The target is an ACT domain-containing protein from Acuticoccus sediminis.

Target sequence: MNIIRFLSQDPTDDVMKVLGCLRRMNFALHDLTVTPGGGGRFRVRLEYEPDGILSADTFVARVATFHGIESVAASVVGSEEATLVAAPACGMAATARGAARGG

Starting nanobody, numbered sequentially along the chain: EVQLVESGGGLVQAGGSLRLSCAASGFSISNTVMYWYRQAPGKEREWVAAIDFGGYANYADSVKGRFTISRDNSKNTVYLQMNSLKPEDTAVYYCNVLRKIGRGEYKYYWGQGTQVTVSS

Modelled complex:
């Protein structure tokens, strides 16, 4: 069971596009949640059954091309607290999040 | 290390054309999503176009029909062909990539940007 998560300022339009993509790939929808995330954004979580390992990566990549979809992350059931990686400002590459030991 | 280097920006008259290039190094673009964004002075960074590793592309409404994103995996390079340029297209254009970097984690990498200025 696969999970995709993203942020959206217009979840009605974005969810429609994502579900259209899911249908074109003949993937099974198992769960969809839309939760307010603050700052005018919504957290969208979609649980689905892919039709093959490579097909899941293709679906995630395709969704990531849609306008308005931000901070795409993917996981499998049982790890749904996986970290979202937000895009940083230009010229500042995001580094891996980690606990740094003080001084 | 992972780098994205944009080129092809400059000054052009309205109605003209430019082609931007984004050369990637330190990774293969073959399995990534590549993007162009732009930022005009005093505005938020704006999505312009995206292309997945299968060649499917999406565009912002403001550029649809005028701009074309493409990829050449053999040269590890993404392009933005910009036609019928307007003064409102003036911005710094950034190349951006989304890479899978482990289980459940994706990371964005940004280029330095290239200035495009469209004069009336």
């Amino acid at each position: 069971m696969n999970i995709i998560r993203f942020l959206s300022q217009d979840p009605t339009d974005d969810v429609m596009k994502v579900l259209g993509c899911l249908r074109r790939m003949n993937f099974a929808l198992h769960d969809l949640t839309v939760t307010p995330g603050g700052g005018g954004r919504f957290r969208v979580r979609l649980e689905y059954e892919p039709d093959g390992i490579l097909s899941a990566d293709t679906f995630v990549a395709r969704v990531a091309t849609f306008h308005g979809i931000e901070s795409v992350a993917a996981s499998v059931v049982g790890s749904e607290e996986a970290t979202l990686v937000a895009a940083p400002a230009c010229g500042m590459a995001a580094t891996a999040r980690g606990a740094a030991r003080g001084g | 290390e992972v780098q994205l280097v944009e080129s092809g920006g400059g000054l052009v008259q309205a109605g003209g054309s430019l082609r931007l290039s984004c050369a990637a190094s330190g990774f293969s673009i073959s399995n990534t999503v590549m993007y162009w964004y732009r930022q005009a002075p005093g505005k938020e960074r704006e999505w312009v176009a995206a292309i997945d590793f299968g060649g499917y592309a999406n565009y912002a409404d403001s550029v649809k029909g005028r701009f074309t994103i493409s990829r050449d995996n053999s040269k590890n390079t993404v392009y933005l062909q910009m036609n019928s340029l307007k003064p409102e297209d003036t911005a710094v254009y950034y190349c951006n990539v989304l890479r899978k970097i482990g289980r459940g984690e994706y990371k964005y990498y940004w280029g330095q940007g290239t200035q495009v200025t469209v004069s009336s």

Every structure and outcome here comes from a predictive model, and no binding was measured.

## Step 1: V33N, D52L, F53N, E105W

The binder's Val33 touches target Ala61 and Ala64, while its Asp52 touches Ala61 and forms a salt bridge with Arg62. Phe53 rests on target Asp57, Thr58 and Ala61, and Glu105 grazes Ala74. Do these mutations bring a predicted gain, a loss or no change?

A large loss, with no reliable placement of the binder. Putting polar asparagines against alanines while deleting a salt bridge may be too costly. The starting design remains the incumbent.

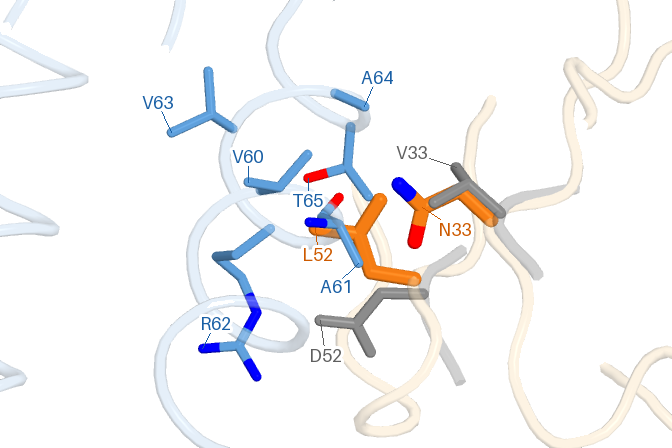
V33N and D52L on the earlier pose near target Ala61, Arg62 and Ala64, with old side chains gray, new ones orange and target residues blue. The close-ups each come from a single predicted structure, whose polar contacts are dashed; the discussion ignores those that don't recur across predictions.

## Step 2: G54D, K107E

Neither Gly54 nor Lys107 of the binder holds a steady contact. Does making both acidic improve or worsen predicted binding?

It improves it, and this becomes the incumbent. The pose shifts, Asp54 forms a salt bridge with target Arg62, and binder Tyr108 gains a hydrogen bond to the backbone of target Ser71. Glu107 finds no steady partner, so the bridge is the likelier cause, though neither mutation is tried alone.

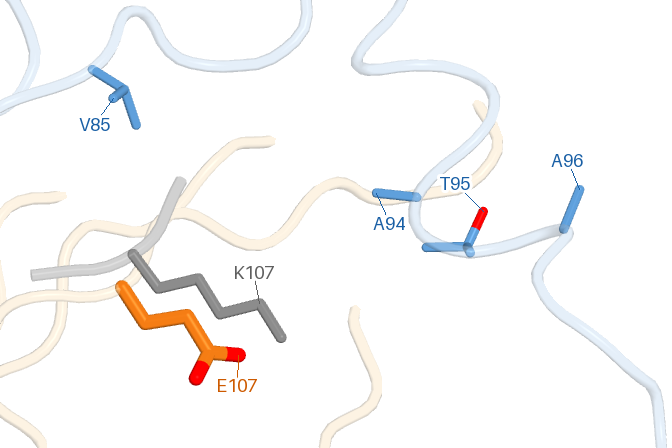
K107E with target Val85, Ala94, Thr95 and Ala96.

## Step 3: Y35L, I51S, E105Y, Y108Q

The binder's Tyr35 and Tyr108 rest on target Ala64 and Ser71, respectively, and hydrogen-bond to their backbones. Ile51 brushes target Thr65, and Glu105 brushes Ala74. Would you expect these mutations to hurt the interaction?

Yes, they likely hurt it badly, and the model cannot settle on a pose. Losing two tyrosines that supply both packing and hydrogen bonds is a plausible cause.

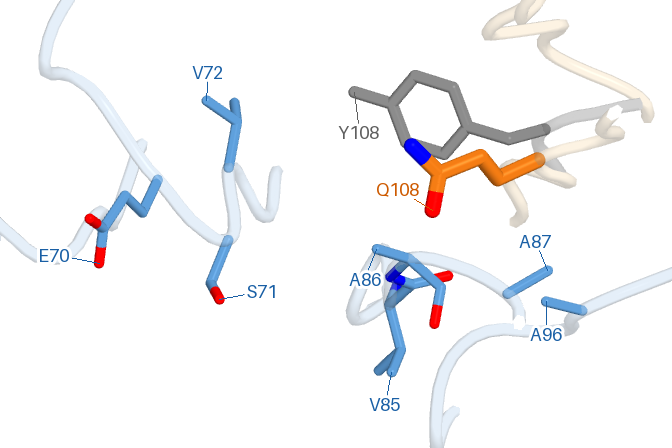
Y108Q with target Glu70, Ser71 and Val72.

## Step 4: Y35F, Y56R, Y106T, Y109F

The binder's Tyr35 bonds to the backbone of target Ala64, Tyr56 lies against Arg62, Tyr106 covers Val60, Ala73 and Ala74, and Tyr109 skims Ala94. Is the predicted effect on affinity positive, negative or null?

Strongly negative, with no trustworthy complex. Phe35 lacks the hydroxyl for a hydrogen bond, Arg56 would face another positive charge, and Thr106 offers far less surface. Any of these could contribute.

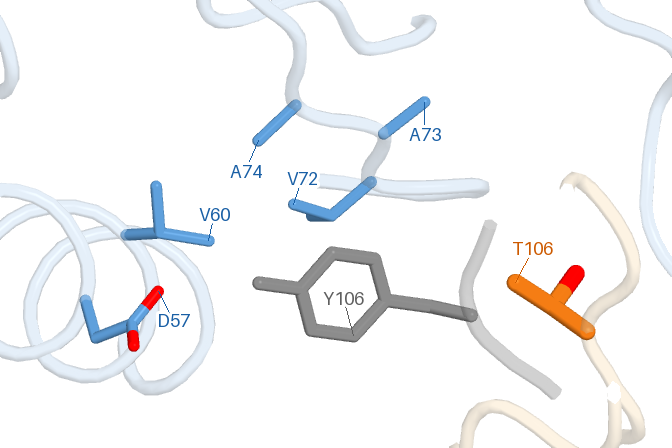
Y106T on the earlier pose, with target Val60, Ala73 and Ala74.

## Step 5: I29V, N58D

The binder's Ile29 has no lasting contact, while Asn58 makes hydrogen bonds to target Thr65, including its backbone. Is this pair likely to harm binding?

Yes, the predicted harm is severe, and the pose becomes uncertain. Aspartate resembles asparagine in shape but cannot donate a side-chain hydrogen bond, which Thr65 may require. An effect of Val29 cannot be excluded.

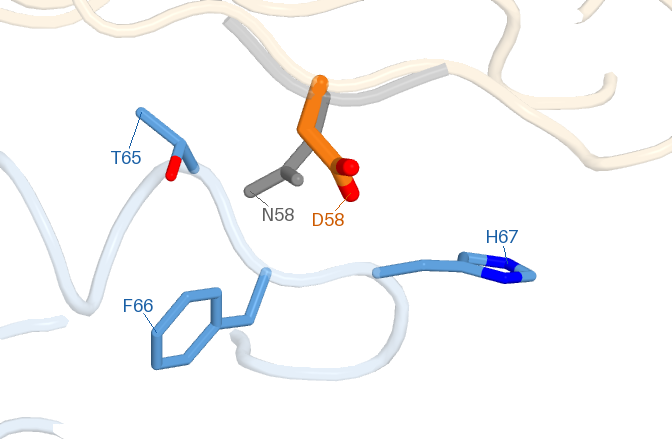
N58D on the earlier pose, with target Thr65, Phe66 and His67.

## Step 6: V33N, F53Y, Y56D, Y106F

The binder's Val33 and Phe53 share target Ala61 and its neighbors, Tyr56 leans on Arg62, and Tyr106 meets Val60, Ala73 and Ala74. Should we expect a gain, a loss or no change?

A heavy predicted loss, without a dependable pose. Asp56 could in principle pair with target Arg62, but it gives up a broad ring, and Asn33 again puts a polar group against alanines. The individual effects cannot be separated.

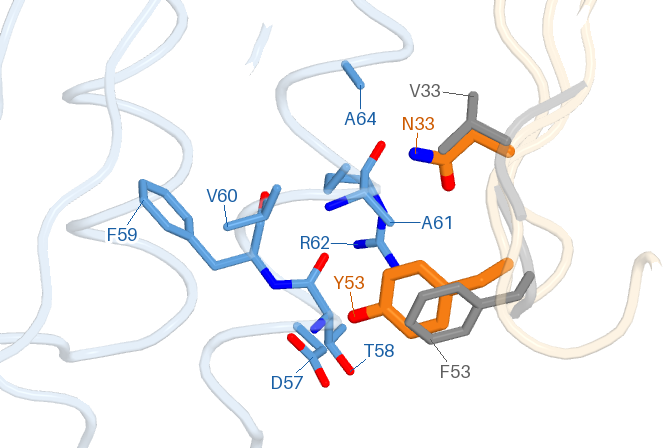
F53Y and V33N on the earlier pose, with target Asp57, Thr58, Ala61 and Ala64.

## Step 7: D52P, F53Y

The binder's Asp52 touches target Ala61 and pairs with Arg62, while Phe53 lies across Asp57, Thr58 and Ala61. Can you tell whether predicted binding improves or worsens?

It worsens greatly. In a shifted pose, Pro52 touches target Ala61, Arg62 and Thr65, and Tyr53 bonds to the backbones of Asp57 and Thr58. Binder Asn58, however, loses its bond to the Thr65 backbone. The new contacts do not explain the drop, though proline may strain the loop.

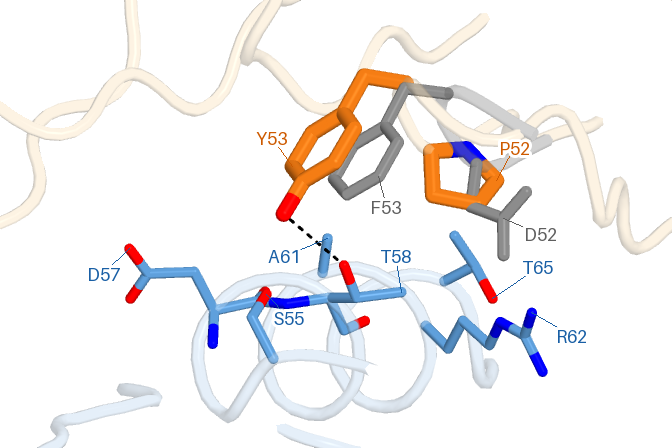
F53Y and D52P with target Asp57, Thr58, Ala61, Arg62 and Thr65.

## Step 8: D52T, F53W, D54E, Y56R

The binder's Asp52, Asp54 and Tyr56 all engage target Arg62, and Phe53 sits over Asp57, Thr58 and Ala61. Might this set hurt the interaction?

Yes, the prediction is far poorer and yields no credible pose. Removing one acid, lengthening another and adding an arginine probably upsets the pairing with Arg62, and tryptophan may crowd the helix.

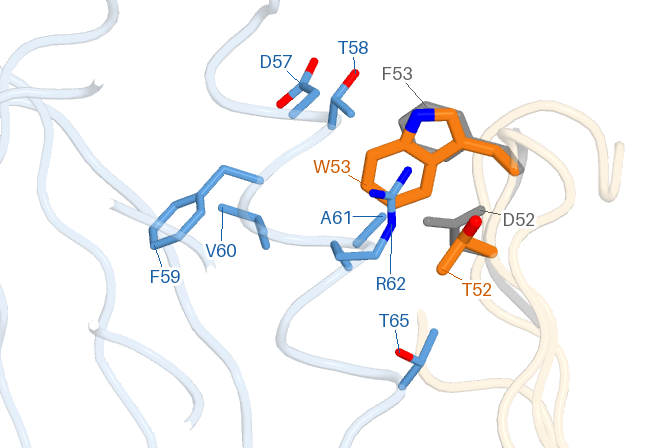
D52T and F53W on the earlier pose, with target Asp57, Thr58, Ala61 and Arg62.

## Step 9: Y56L, N58F, Y106W, Y109R

The binder's Tyr56 contacts target Arg62, Asn58 bonds to Thr65, Tyr106 spans Val60, Ala73 and Ala74, and Tyr109 just reaches Ala94. Is the expected effect on affinity positive, negative or null?

Sharply negative, and the binder's position is unresolved. Phe58 cannot reproduce asparagine's side-chain hydrogen bonds, and Trp106 may be too bulky, though neither is isolated.

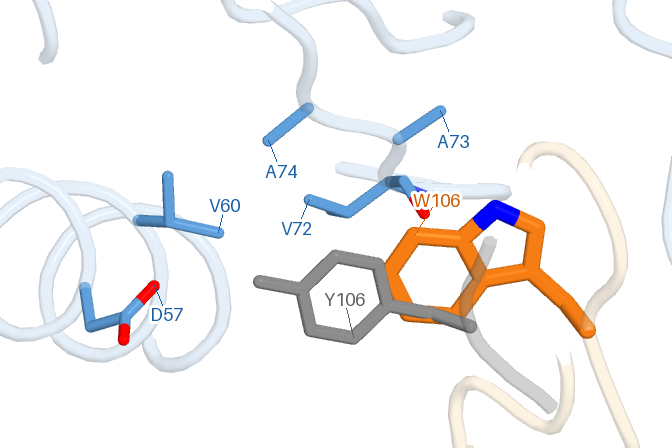
Y106W on the earlier pose, with target Val60, Ala73 and Ala74.

## Step 10: Y108V

The binder's Tyr108 rests on target Ser71 and bonds to its backbone. Is valine likely to be harmful?

Yes, very harmful in the prediction. The pose moves, and Val108 touches target Pro88 instead. A short nonpolar side chain presumably cannot keep the Ser71 contact that this incumbent uses.

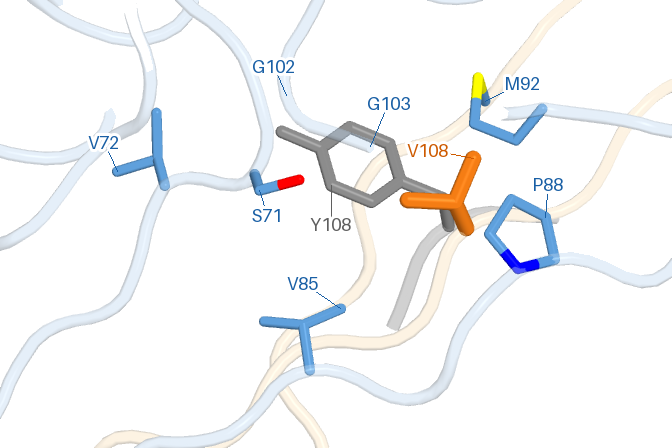
Y108V with target Ser71, Val72 and Pro88.

## Step 11: Y108H

Histidine would offer target Ser71 a smaller polar ring in place of binder Tyr108. Is that a modelled gain, a loss or no change?

A large loss, with no convincing pose. In this incumbent, a ring alone seems insufficient, perhaps because the bond to Ser71 needs tyrosine's reach.

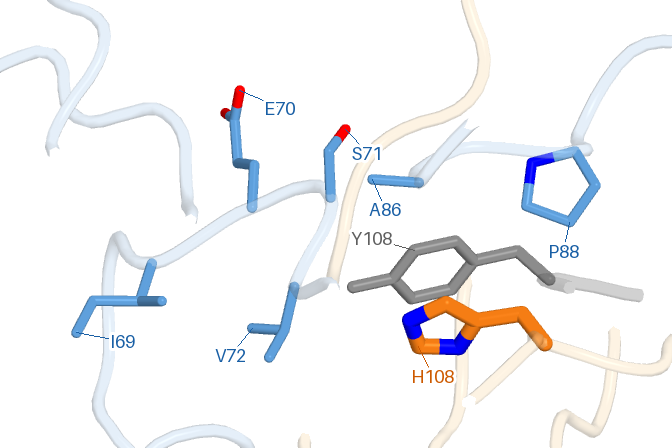
Y108H with target Glu70, Ser71 and Val72.

## Step 12: Y56V, G104R

The binder's Tyr56 lies against target Arg62, and Gly104 lightly touches Ala73, Ala74 and Ser75. Does the pair improve or worsen predicted binding?

It worsens it. Val56 still touches target Arg62, and Arg104 meets Ser75 and Val76. As the pose shifts, binder Tyr106 gains a hydrogen bond to target Asp57, but Tyr108 loses its bond to Ser71. Arginine's bulk may displace the loop, and valine covers less than a ring.

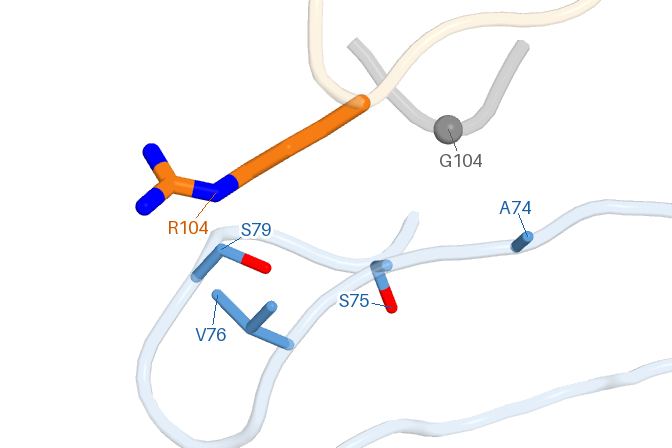
G104R with target Ala74, Ser75 and Val76.

## Step 13: D52S

The binder's Asp52 touches target Ala61 and forms a salt bridge with Arg62. Would you expect serine to hurt the interaction?

No, it is predicted to help, and the incumbent now carries it. Ser52 keeps the Ala61 contact as the pose shifts. Binder Asp54 gains contact with target Thr58, Tyr56 bonds to Arg24, and Asn58 reaches Phe66, while the backbone bonds to Thr65 and Ser71 disappear. With Asp54 available to Arg62, a second acid may be dispensable, and a small residue may let the loop settle better.

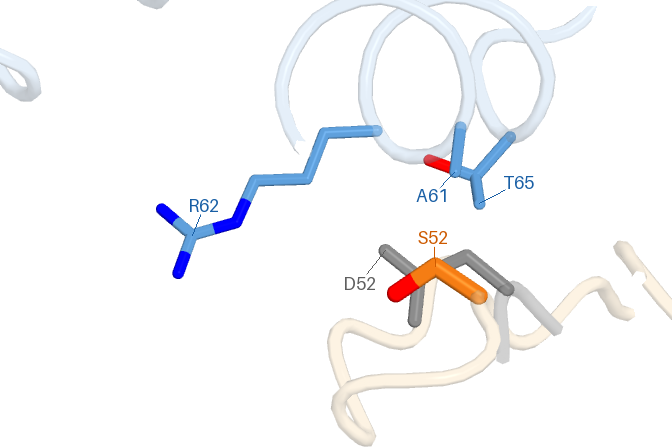
D52S with target Ala61, Arg62 and Thr65.

## Step 14: R99L, K100L

The binder's Arg99 has no steady partner, while Lys100 forms a salt bridge with target Asp57. Is the computed effect on affinity positive, negative or null?

Strongly negative. Neither leucine holds a contact, and in the altered pose binder Tyr56 loses its bond to target Arg24 and Tyr106 leaves Val60. The missing salt bridge is the likeliest cause, although Arg99 could support the loop.

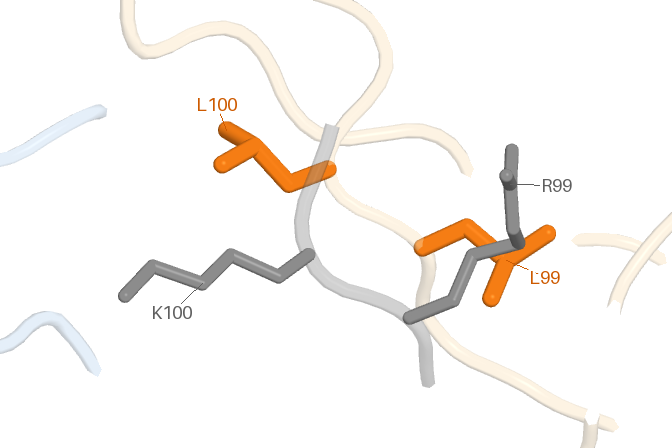
K100L and R99L, with the old binder laid onto the new pose and no target residue close enough to draw.

## Step 15: Y56F, I101V, R103S, Y108H

The binder's Tyr56 bonds to target Arg24 and touches Arg62, Thr65 and Phe66. Binder Ile101 and Arg103 lack steady contacts, and Tyr108 now rests on the target's Arg101. Are these mutations likely to harm binding?

No, they are predicted to be beneficial, and all four enter the incumbent. Phe56 gives up the Arg24 bond but keeps the other contacts, and Ser52 now also touches target Arg62. Val101 stays free, Ser103 grazes target Ala74, and His108 skims target Ala99 and Gly102. Unlike in step 11, histidine has no Ser71 bond to break, which may be why it is tolerated. The contacts do not single out a cause for the gain.

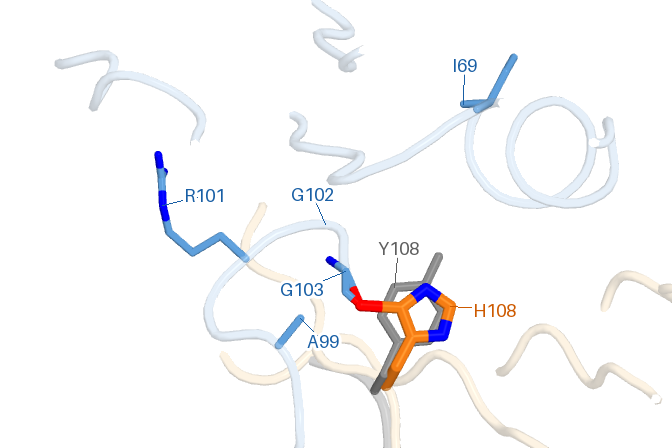
Y108H with target Ala99, Arg101 and Gly102.

## Step 16: S52D, F56G, R99K, H108F

The binder's Ser52 touches target Ala61 and Arg62, and Phe56 covers Arg62, Thr65 and Phe66. Arg99 has no steady contact, and His108 brushes target Ala99 and Gly102. Is the forecast a gain, a loss or no change?

A steep loss, leaving the pose in doubt. Glycine removes a ring shared by three target residues, and Asp52 reverses a favorable mutation, so both are plausible contributors.

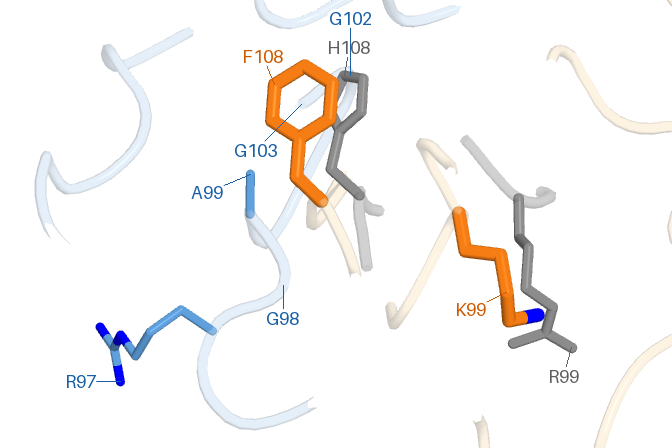
H108F and R99K on the earlier pose, with target Arg97, Ala99 and Gly102.

## Step 17: Y106F

The binder's Tyr106 lies against target Val60 and Ala73. Does removing its hydroxyl improve or worsen predicted binding?

It worsens it greatly. The pose changes, Phe106 lands on target Val85, and binder Phe56 loses contact with Thr65. The hydroxyl may help orient the ring, but it has no identified hydrogen bond in the incumbent, so the contacts leave this unexplained.

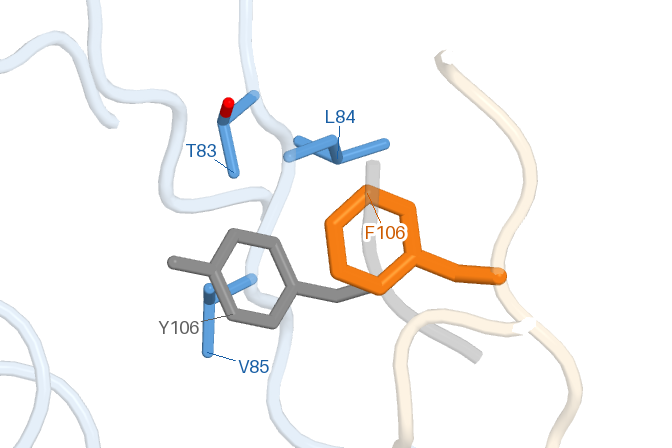
Y106F, with the old binder laid onto the new pose, near target Thr83, Leu84 and Val85.

## What the target wants

The best design is the incumbent from step 15, carrying D52S, G54D, Y56F, I101V, R103S, K107E and Y108H. It is predicted to bind far better than the start, with a confidently modelled interface.

Final sequence: EVQLVESGGGLVQAGGSLRLSCAASGFSISNTVMYWYRQAPGKEREWVAAISFDGFANYADSVKGRFTISRDNSKNTVYLQMNSLKPEDTAVYYCNVLRKVGSGEYEHYWGQGTQVTVSS

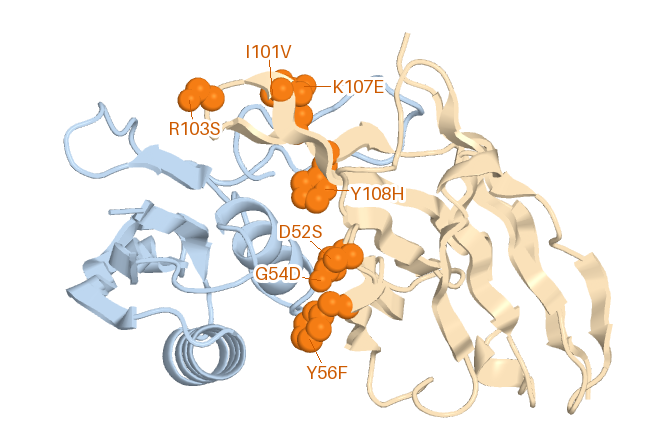
The final complex, with the target pale blue, the binder pale orange and side chains that differ from the start as orange spheres.

The predictions favor a binder that covers the target's helix around Ala61 with nonpolar side chains and meets its charges with opposite ones. Binder Val33 and Phe53 cover Ala61, Asp54 pairs with target Arg62, and Lys100 pairs with target Asp57. Alongside Asp54, a small serine is preferred to a second acid at binder position 52, and an aromatic ring at 56 suits target Arg62, Thr65 and Phe66.

The favored design also keeps hydrogen bonds from binder Tyr35 to the target's Ala64 backbone, from Asn58 to Thr65, and between the backbones of Gly104 and target Ala74. Binder Tyr106 belongs against target Val60 and Ala73, where even phenylalanine fares much worse. The need at binder position 108 appears to depend on the pose, with tyrosine favored while it bonds to target Ser71.

The predictions argue against losing the hydroxyl of Tyr106. Less directly, since these mutations come only in combinations, they discourage replacing Val33, Tyr35, Phe53, Asn58 or Lys100, putting a charged or nonaromatic residue at 56, or adding bulk at 104.